The starting design is a 93-residue minibinder that sits against an NAD(P)-dependent dehydrogenase of the short-chain alcohol dehydrogenase family, from Burkholderiaceae, using two helices and its C-terminal tail.

Target: MQKTPLAILTGGSRGIGRDLLRLLLEQMDVLNLSRSAIEPEVTKGAQHQLFHLGCDFVDVSQTTDCLDQWLAEHPSHTVRTFISCAATLDLGWLTKTEALPENFDRAFHINALAPIALSSLIGRLKRFDETGSRVIYVTSSLARPLPALTFAGLGLYSATKSALERLAQVQTREFSLSDRPVKVALVHPGIVATDMQRELRTSELLDGAFTAKTAGLPPYKEGDWDHQPPETAMRTISPRFAAEFLNWIALRDLALLDPYYDFYTSSAFHNDVLQTAR

Starting binder: MVTRRDALAAFNKAMYPGTIESFKRFAELLVEWLEENGMDDHLEALNDAVAESSDGEYEGYEDFLELGEDNEDDAYQLAYAIMDFFAENFLVF

In silico complex, binder last:
């Protein structure tokens, strides 16, 4: 049976995911899961088929049911890559909000439960491509349990990313024990100039220590493919450049795929990009 | 020569798997980077972070490197102090 490669992407309607969707469509068919539809301009001139499922990741059961049904209707598609870009920030002080139960449910369903449930479903249905499959989760350094990375207003976001990373580690072990091993990569995509990043920099709900740490971050020059400066300063990067990094990970030889990537330390990505006449 | 990018990569790797051995490897590479680049103020601050974390029981990173399985709780405590020192001084988020 001839099989058609598929990339499954969450959050392809905006931010990093929008640029990544365009890059993936140059390589294979893409199924996008997001609440908002994909603007027709995004797929203009695409060489492969785009599929879209309108999903609200707060309702994880409905989301997984939709994916299950879509896969059943497309038996020739095999998943080469699952990429989770969808996330919500849910800023707010744990000690001041009256909506913590609702915010907790929303944040954990979107940021942790949905991506793990969706990728696990693909595995349970044996729909990952046996010749080369990976699961990629966009994460944050805020997932790390260090005082220097602990900020008022980021409690739920930080916790959801910690949960995602821990679940991905366990899932990695479970995939390695299956008859169709799938590799998992956690990815810090950089400090990306997105609406989420803009909210982080301007919110009155944030810790002044966070604002002080992020004040005056210089832009990473889009289209300037020079070598990283020795200090690899924490510069903001464009959504397109972050998408190029994720696309590069999505297409890597599985033998070379690492369990963790950070935009600022991925020398192989920077060498590959800088060695092309871009 | 050890670069800032090398130190950040080691920091990232230390958390996965997050063992005393991985934290020691990070600490060794961090110190090498700081020394090779003449960052004496940061080396002093690193040792101060170790001392503060342990209420003076340990004086600096060399004590952490010498800890073994018989001191596992102390080793994790010092490892996290060293990780936190790096994040505070060289990482944004």
């Amino acid at each position: 049976m001839q099989k058609t490669p598929l990339a499954i992407l969450t959050g392809g309607s905006r931010g990093i995911g929008r640029d990544l969707l365009r890059l993936l469509l140059e390589q294979m068919d893409v199924l996008n899961l997001s609440r908002s539809a994909i603007e027709p301009e995004v797929t203009k001139g695409a060489q492969h088929q785009l599929f879209h499922l309108g999903c609200d990741f707060v309702d994880v059961s409905q989301t997984t049911d939709c994916l299950d049904q879509w896969l059943a209707e497309h038996p020739s598609h095999t998943v080469r890559t699952f990429i989770s870009c969808a996330a919500t920030l849910d800023l707010g002080w744990l000690t001041k909000t009256e909506a913590l139960p609702e915010n907790f449910d929303r944040a954990f369903h979107i940021n942790a439960l949905a991506p793990i449930a969706l990728s696990s479903l693909i595995g349970r249905l044996k729909r990952f491509d046996e010749t080369g499959s990976r699961v990629i989760y966009v994460t944050s350094s805020l997932a790390r349990p260090l005082p220097a990375l602990t900020f008022a207003g980021l409690g739920l976001y930080s916790a959801t990313k910690s949960a995602l990373e821990r679940l991905a580690q366990v899932q990695t072990r479970e995939f390695s024990l299956s008859d169709r091993p799938v590799k998992v990569a956690l990815v810090h995509p950089g400090i990306v100039a997105t609406d989420m990043q803009r909210e982080l920099r301007t919110s009155e709900l944030l810790d002044g220590a966070f604002t002080a740490k992020t004040a005056g971050l210089p832009p990473y020059k889009e289209g300037d493919w020079d070598h990283q400066p020795p200090e690899t300063a924490m510069r903001t990067i464009s959504p397109r450049f972050a998408a190029e990094f994720l696309n590069w990970i999505a297409l890597r030889d599985l033998a070379l795929l690492d369990p963790y990537y950070d935009f600022y330390t991925s020398s192989a990505f920077h060498n590959d990009v800088l060695q092309t006449a871009r | 020569m050890v670069t800032r990018r090398d130190a950040l990569a080691a920091f990232n790797k230390a958390m996965y798997p997050g063992t005393i051995e991985s934290f020691k490897r990070f600490a060794e590479l961090l110190v090498e980077w700081l020394e090779e680049n003449g960052m004496d103020d940061h080396l002093e601050a690193l040792n101060d972070a170790v001392a503060e974390s342990s209420d003076g029981e340990y004086e600096g990173y060399e004590d952490f490197l010498e800890l073994g399985e018989d001191n596992e709780d102390d080793a994790y405590q010092l490892a996290y102090a060293i990780m936190d020192f790096f994040a505070e001084n060289f990482l944004v988020f």

Helix 1 lies along the target's Y260, D262 and T265, helix 5 covers its L146–L149 loop, and the tail reaches a hydrophobic patch around its I191 and F210. All structures here are computed, and each effect comes from comparing predicted interfaces, with nothing measured.

The first step is F93L, at the binder's tip, where the phenylalanine rests against target L142, I191, Q197, F210 and T214 and its backbone hydrogen-bonds to S141 and H188. Our calculations indicate that the mutation is roughly neutral for complex formation, so the start remains the working design. Leucine loses those bonds but keeps L142 and F210 and finds L149, F151 and K213, suggesting that the patch accepts different hydrophobic shapes.

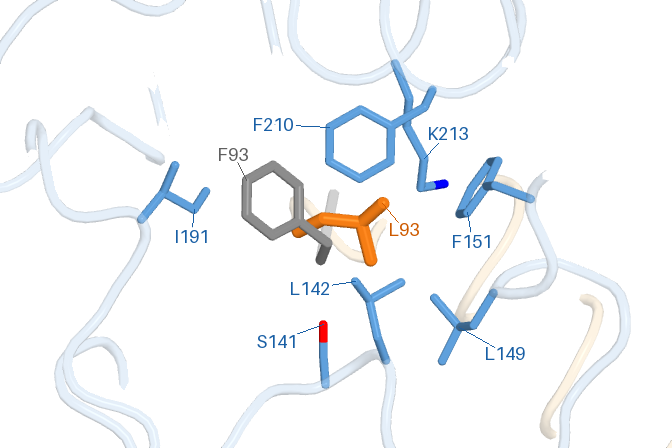
F93L near target L142, F151 and F210, with the old side chain gray, the new one orange and target residues blue. Dashes in these pictures mark polar contacts in a single prediction; some don't hold up in repeat predictions, and the text doesn't count them.

L91W enlarges a tail leucine that touches target L149 and M234, with a backbone hydrogen bond to K213. The variant is predicted to perform on par with the working design and is not kept. Tryptophan only grazes K213 and M234, and binder V92 loses packing, perhaps offset by new contacts between binder R4 and target P230.

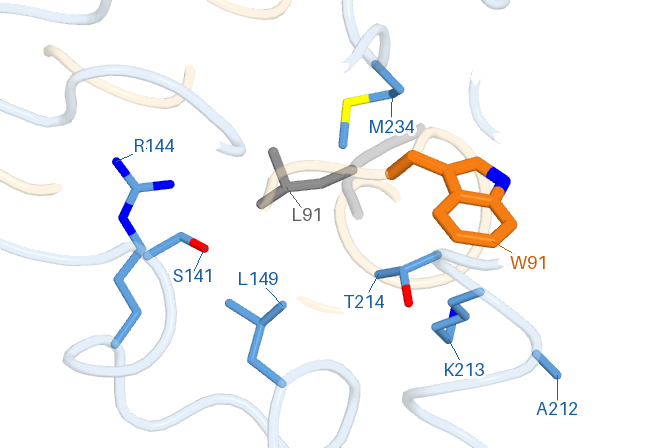
L91W beside target L149, K213 and M234.

D84I replaces a helix 5 aspartate that lies against target P147 and A148 and hydrogen-bonds to the A148 backbone. Against the working design, it likely loses on binding. No reliable pose emerges, but isoleucine's side chain cannot make that bond, a plausible cause.

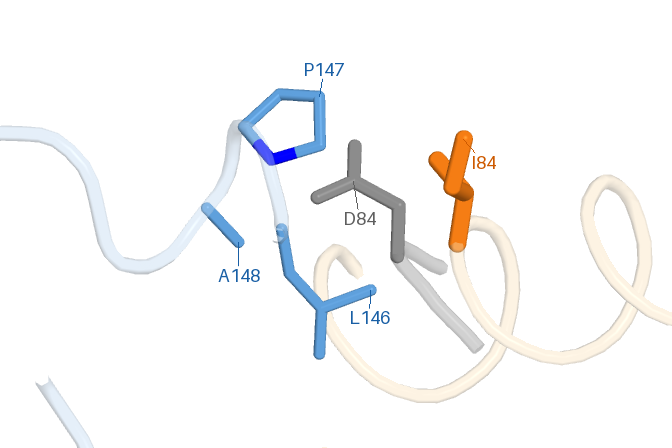
D84I at target L146, P147 and A148.

The next step combines N12E, E88K and F93N. Binder N12 touches target Y260 and hydrogen-bonds to D262, binder E88 meets target A148 and K213, and F93 occupies the hydrophobic patch. What the trio does, basically, is sharply reduce predicted binding. Its placement is uncertain. A carboxylate beside D262 or a polar residue in the patch could be costly, though the effects cannot be separated.

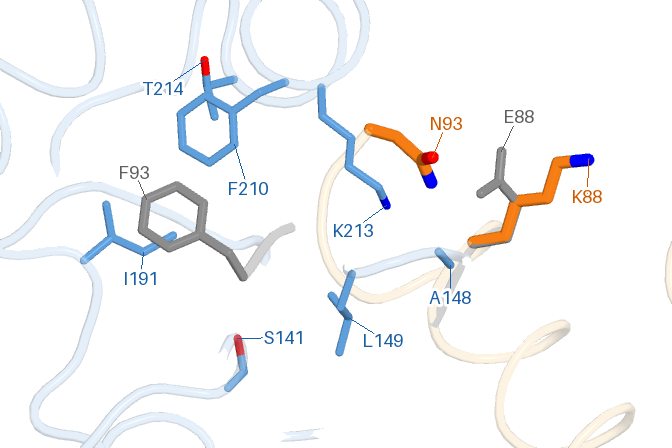
F93N and E88K, overlaid on the earlier pose, near target A148, I191 and F210.

N12L changes only the asparagine that meets target Y260 and D262. The calculations indicate that it disfavors complex formation, and they settle on no clear pose. Leucine is similar in size, so the missing hydrogen-bonding amide probably matters.

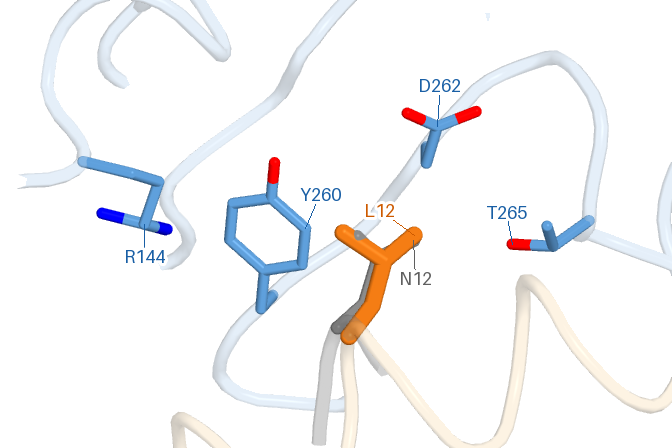
N12L among target R144, Y260 and D262.

P17Y replaces a helix 1 proline that has no steady contact with the target. The variant performs better in the prediction and becomes the working design. Tyrosine itself only brushes target P259, but neighboring binder Y16 gains packing on P259 and a backbone hydrogen bond to Q169, while losing its bond to E165. Removing proline may let this stretch of helix seat better.

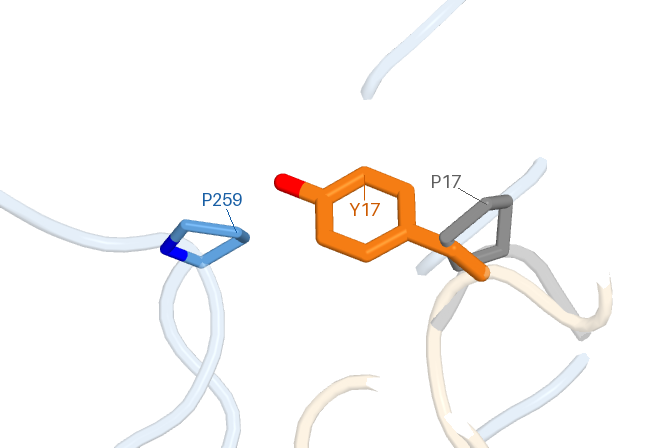
P17Y next to target P259.

M15V, N37M and A87L come together. Binder M15 leans on target R144, N37 in helix 2 skims target P230, and A87 meets target L149. Against the working design, the set likely loses heavily on binding. With no dependable pose, I can only suggest that valine suits the helix poorly or that leucine crowds the target loop.

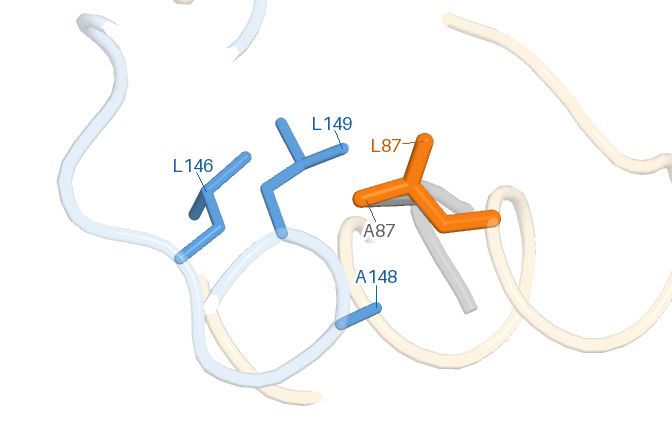
A87L facing target L146, A148 and L149.

R4Q, A87F and F93Q alter residues that touch, respectively, target P230, L149, and the L142/I191 pair. Their joint effect is to cut expected binding severely, leaving the pose unresolved. Once again position 87 grows and the tip turns polar. Both are reasonable suspects, but neither is tested alone.

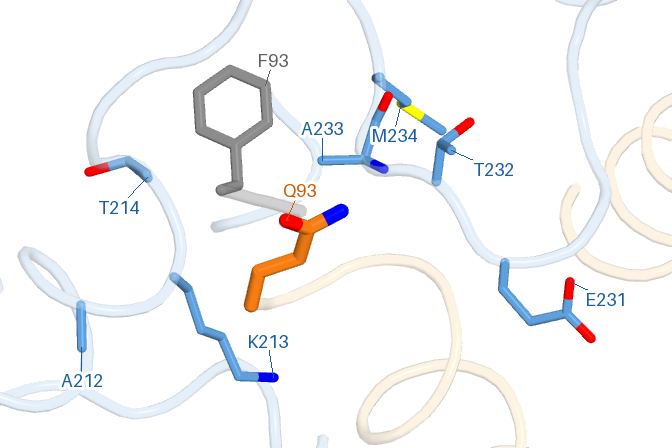
F93Q, overlaid on the earlier pose, with target K213, T214 and M234.

E88Y puts a ring in place of the helix 5 glutamate resting on target A148. By our calculations it is about neutral, and it is set aside. Tyrosine keeps the A148 contact and its backbone bonds to K213, so the charge seems dispensable. Gains at binder F93 may balance losses at R5 and Y16.

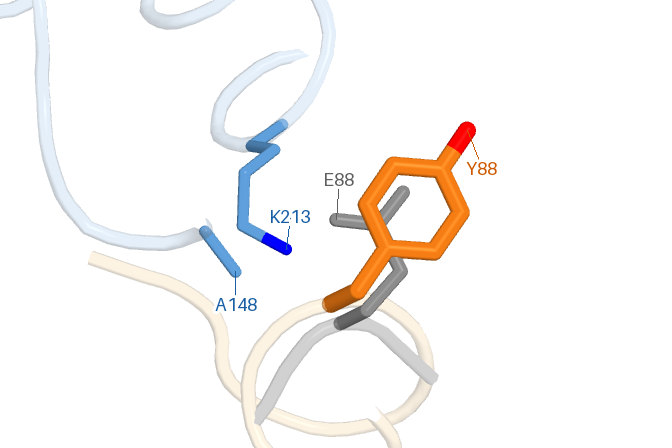
E88Y with target A148 and K213.

R5H shortens a helix 1 arginine that lies against target W225 and T265 and hydrogen-bonds to the W225 backbone. The modelled variant performs worse than the working design. Histidine keeps T265 and bonds to the Y264 backbone but lets go of W225, presumably for lack of reach.

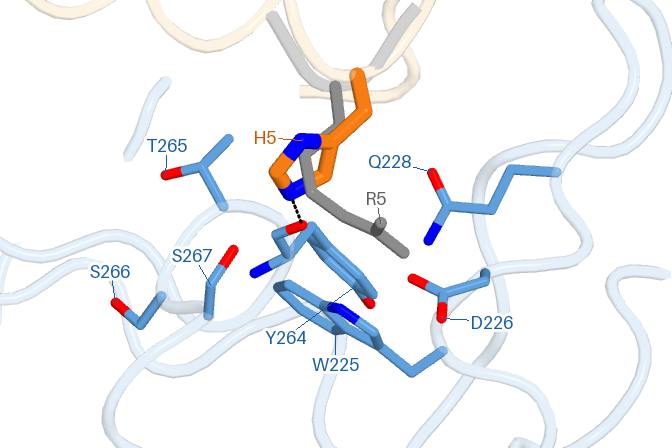
R5H near target W225, Y264 and T265.

M15R puts a charge where methionine leans on target R144. It likely loses to the working design on binding. Yet arginine makes a salt bridge to target E165 and hydrogen bonds with S140, R144 and Y260. It also brings its positive charge close to R144, and that repulsion, with the cost of shedding water, may outweigh the new bonds.

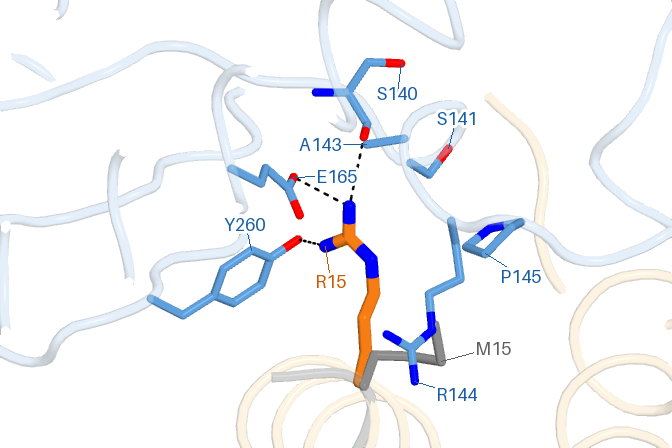
M15R among target S140, R144, E165 and Y260.

R5V, Y16W and D84E span both contact helices. Binder R5 holds target W225 and T265, Y16 sits among target Q169, L186, P259 and Y260, and D84 bonds to target A148. What the combination does is greatly weaken predicted binding. Valine trades W225 for P230, and tryptophan loses Y260 and the Q169 hydrogen bond. Glutamate retains the aspartate's contacts, although binder A87, E88 and V92 each shed some packing. The damage may well be shared.

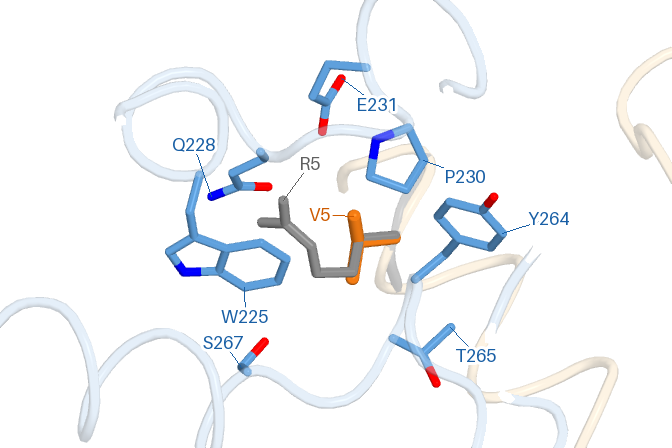
R5V beside target W225, P230 and T265.

M83A trims a helix 5 methionine lying on target L146. The calculations indicate that it favors complex formation, so it joins P17Y in the working design. Alanine still touches L146, and the contacts do not explain the gain.

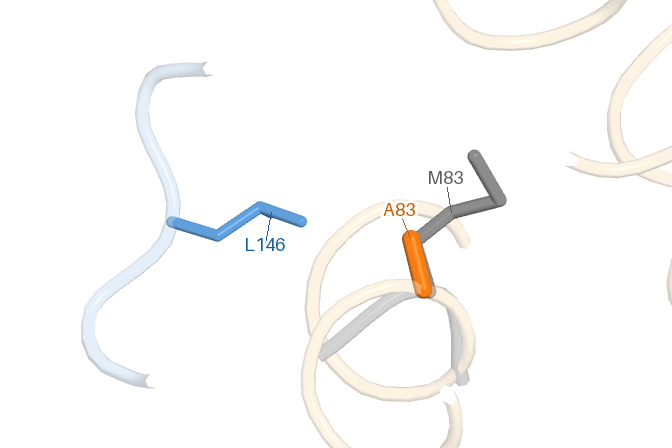
M83A against target L146.

R4F, F11S and V92P are tried as a group. At this stage binder R4 touches target A233, F11 covers target R144 and L146, and V92 meets target I191, T214, L217 and M234. Against the working design, the group likely wins on binding and is kept. Phenylalanine just skims P230 and M234, and serine hardly reaches R144. Proline keeps valine's partners except T214, while binder L91 gains contact with M234. A stiffer tail might help, but no single mutation can take the credit.

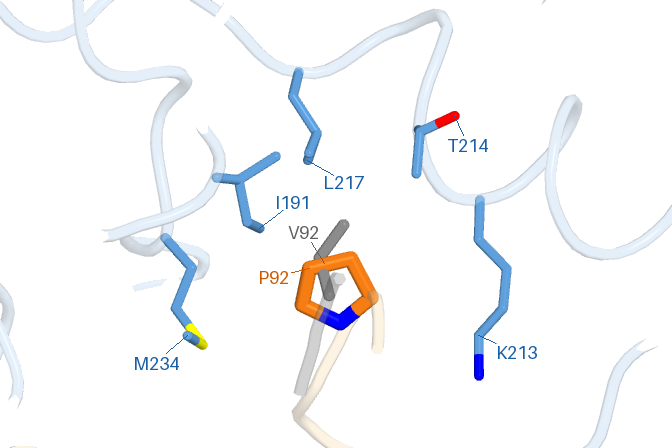
V92P near target I191, L217 and M234.

The best design of the series carries R4F, F11S, P17Y, M83A and V92P. It ranks far above the start in predicted binding, with a confidently modelled interface.

Its sequence: MVTFRDALAASNKAMYYGTIESFKRFAELLVEWLEENGMDDHLEALNDAVAESSDGEYEGYEDFLELGEDNEDDAYQLAYAIADFFAENFLPF

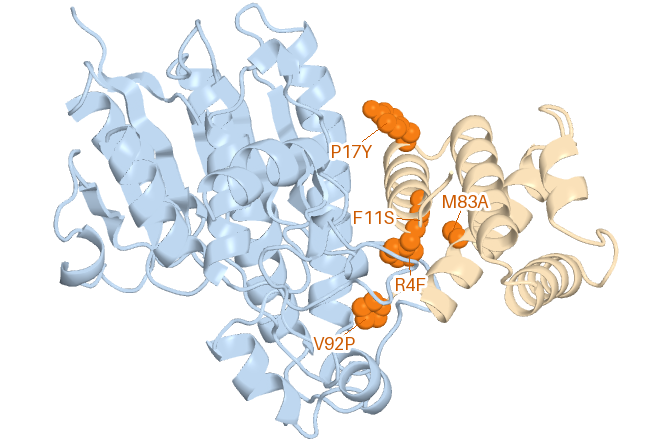
The whole final complex, with the target pale blue, the binder pale orange and side chains that differ from the start as orange spheres.

For this target, the predictions favor a binder anchored in three places. On helix 1, they favor a long arginine at 5 reaching target W225, asparagine at 12 bonding to target D262, uncharged methionine at 15 against target R144, and tyrosine at 16 on target L186 and Y260, followed by tyrosine in preference to proline. On helix 5, they favor alanine at 83, probably a small residue at 87, and aspartate at 84 to accept a hydrogen bond from the target's A148 backbone, while 88 is more permissive. In the tail, they favor nonpolar residues at 91 to 93 against target L142, I191, F210 and M234, with phenylalanine or leucine at the tip. They argue against hydrophobic replacements at 12 and 84, a shorter side chain at 5, and positive charge beside target R144. Bulk at 87 and a polar tip also look best avoided, though that evidence comes only from combined mutations.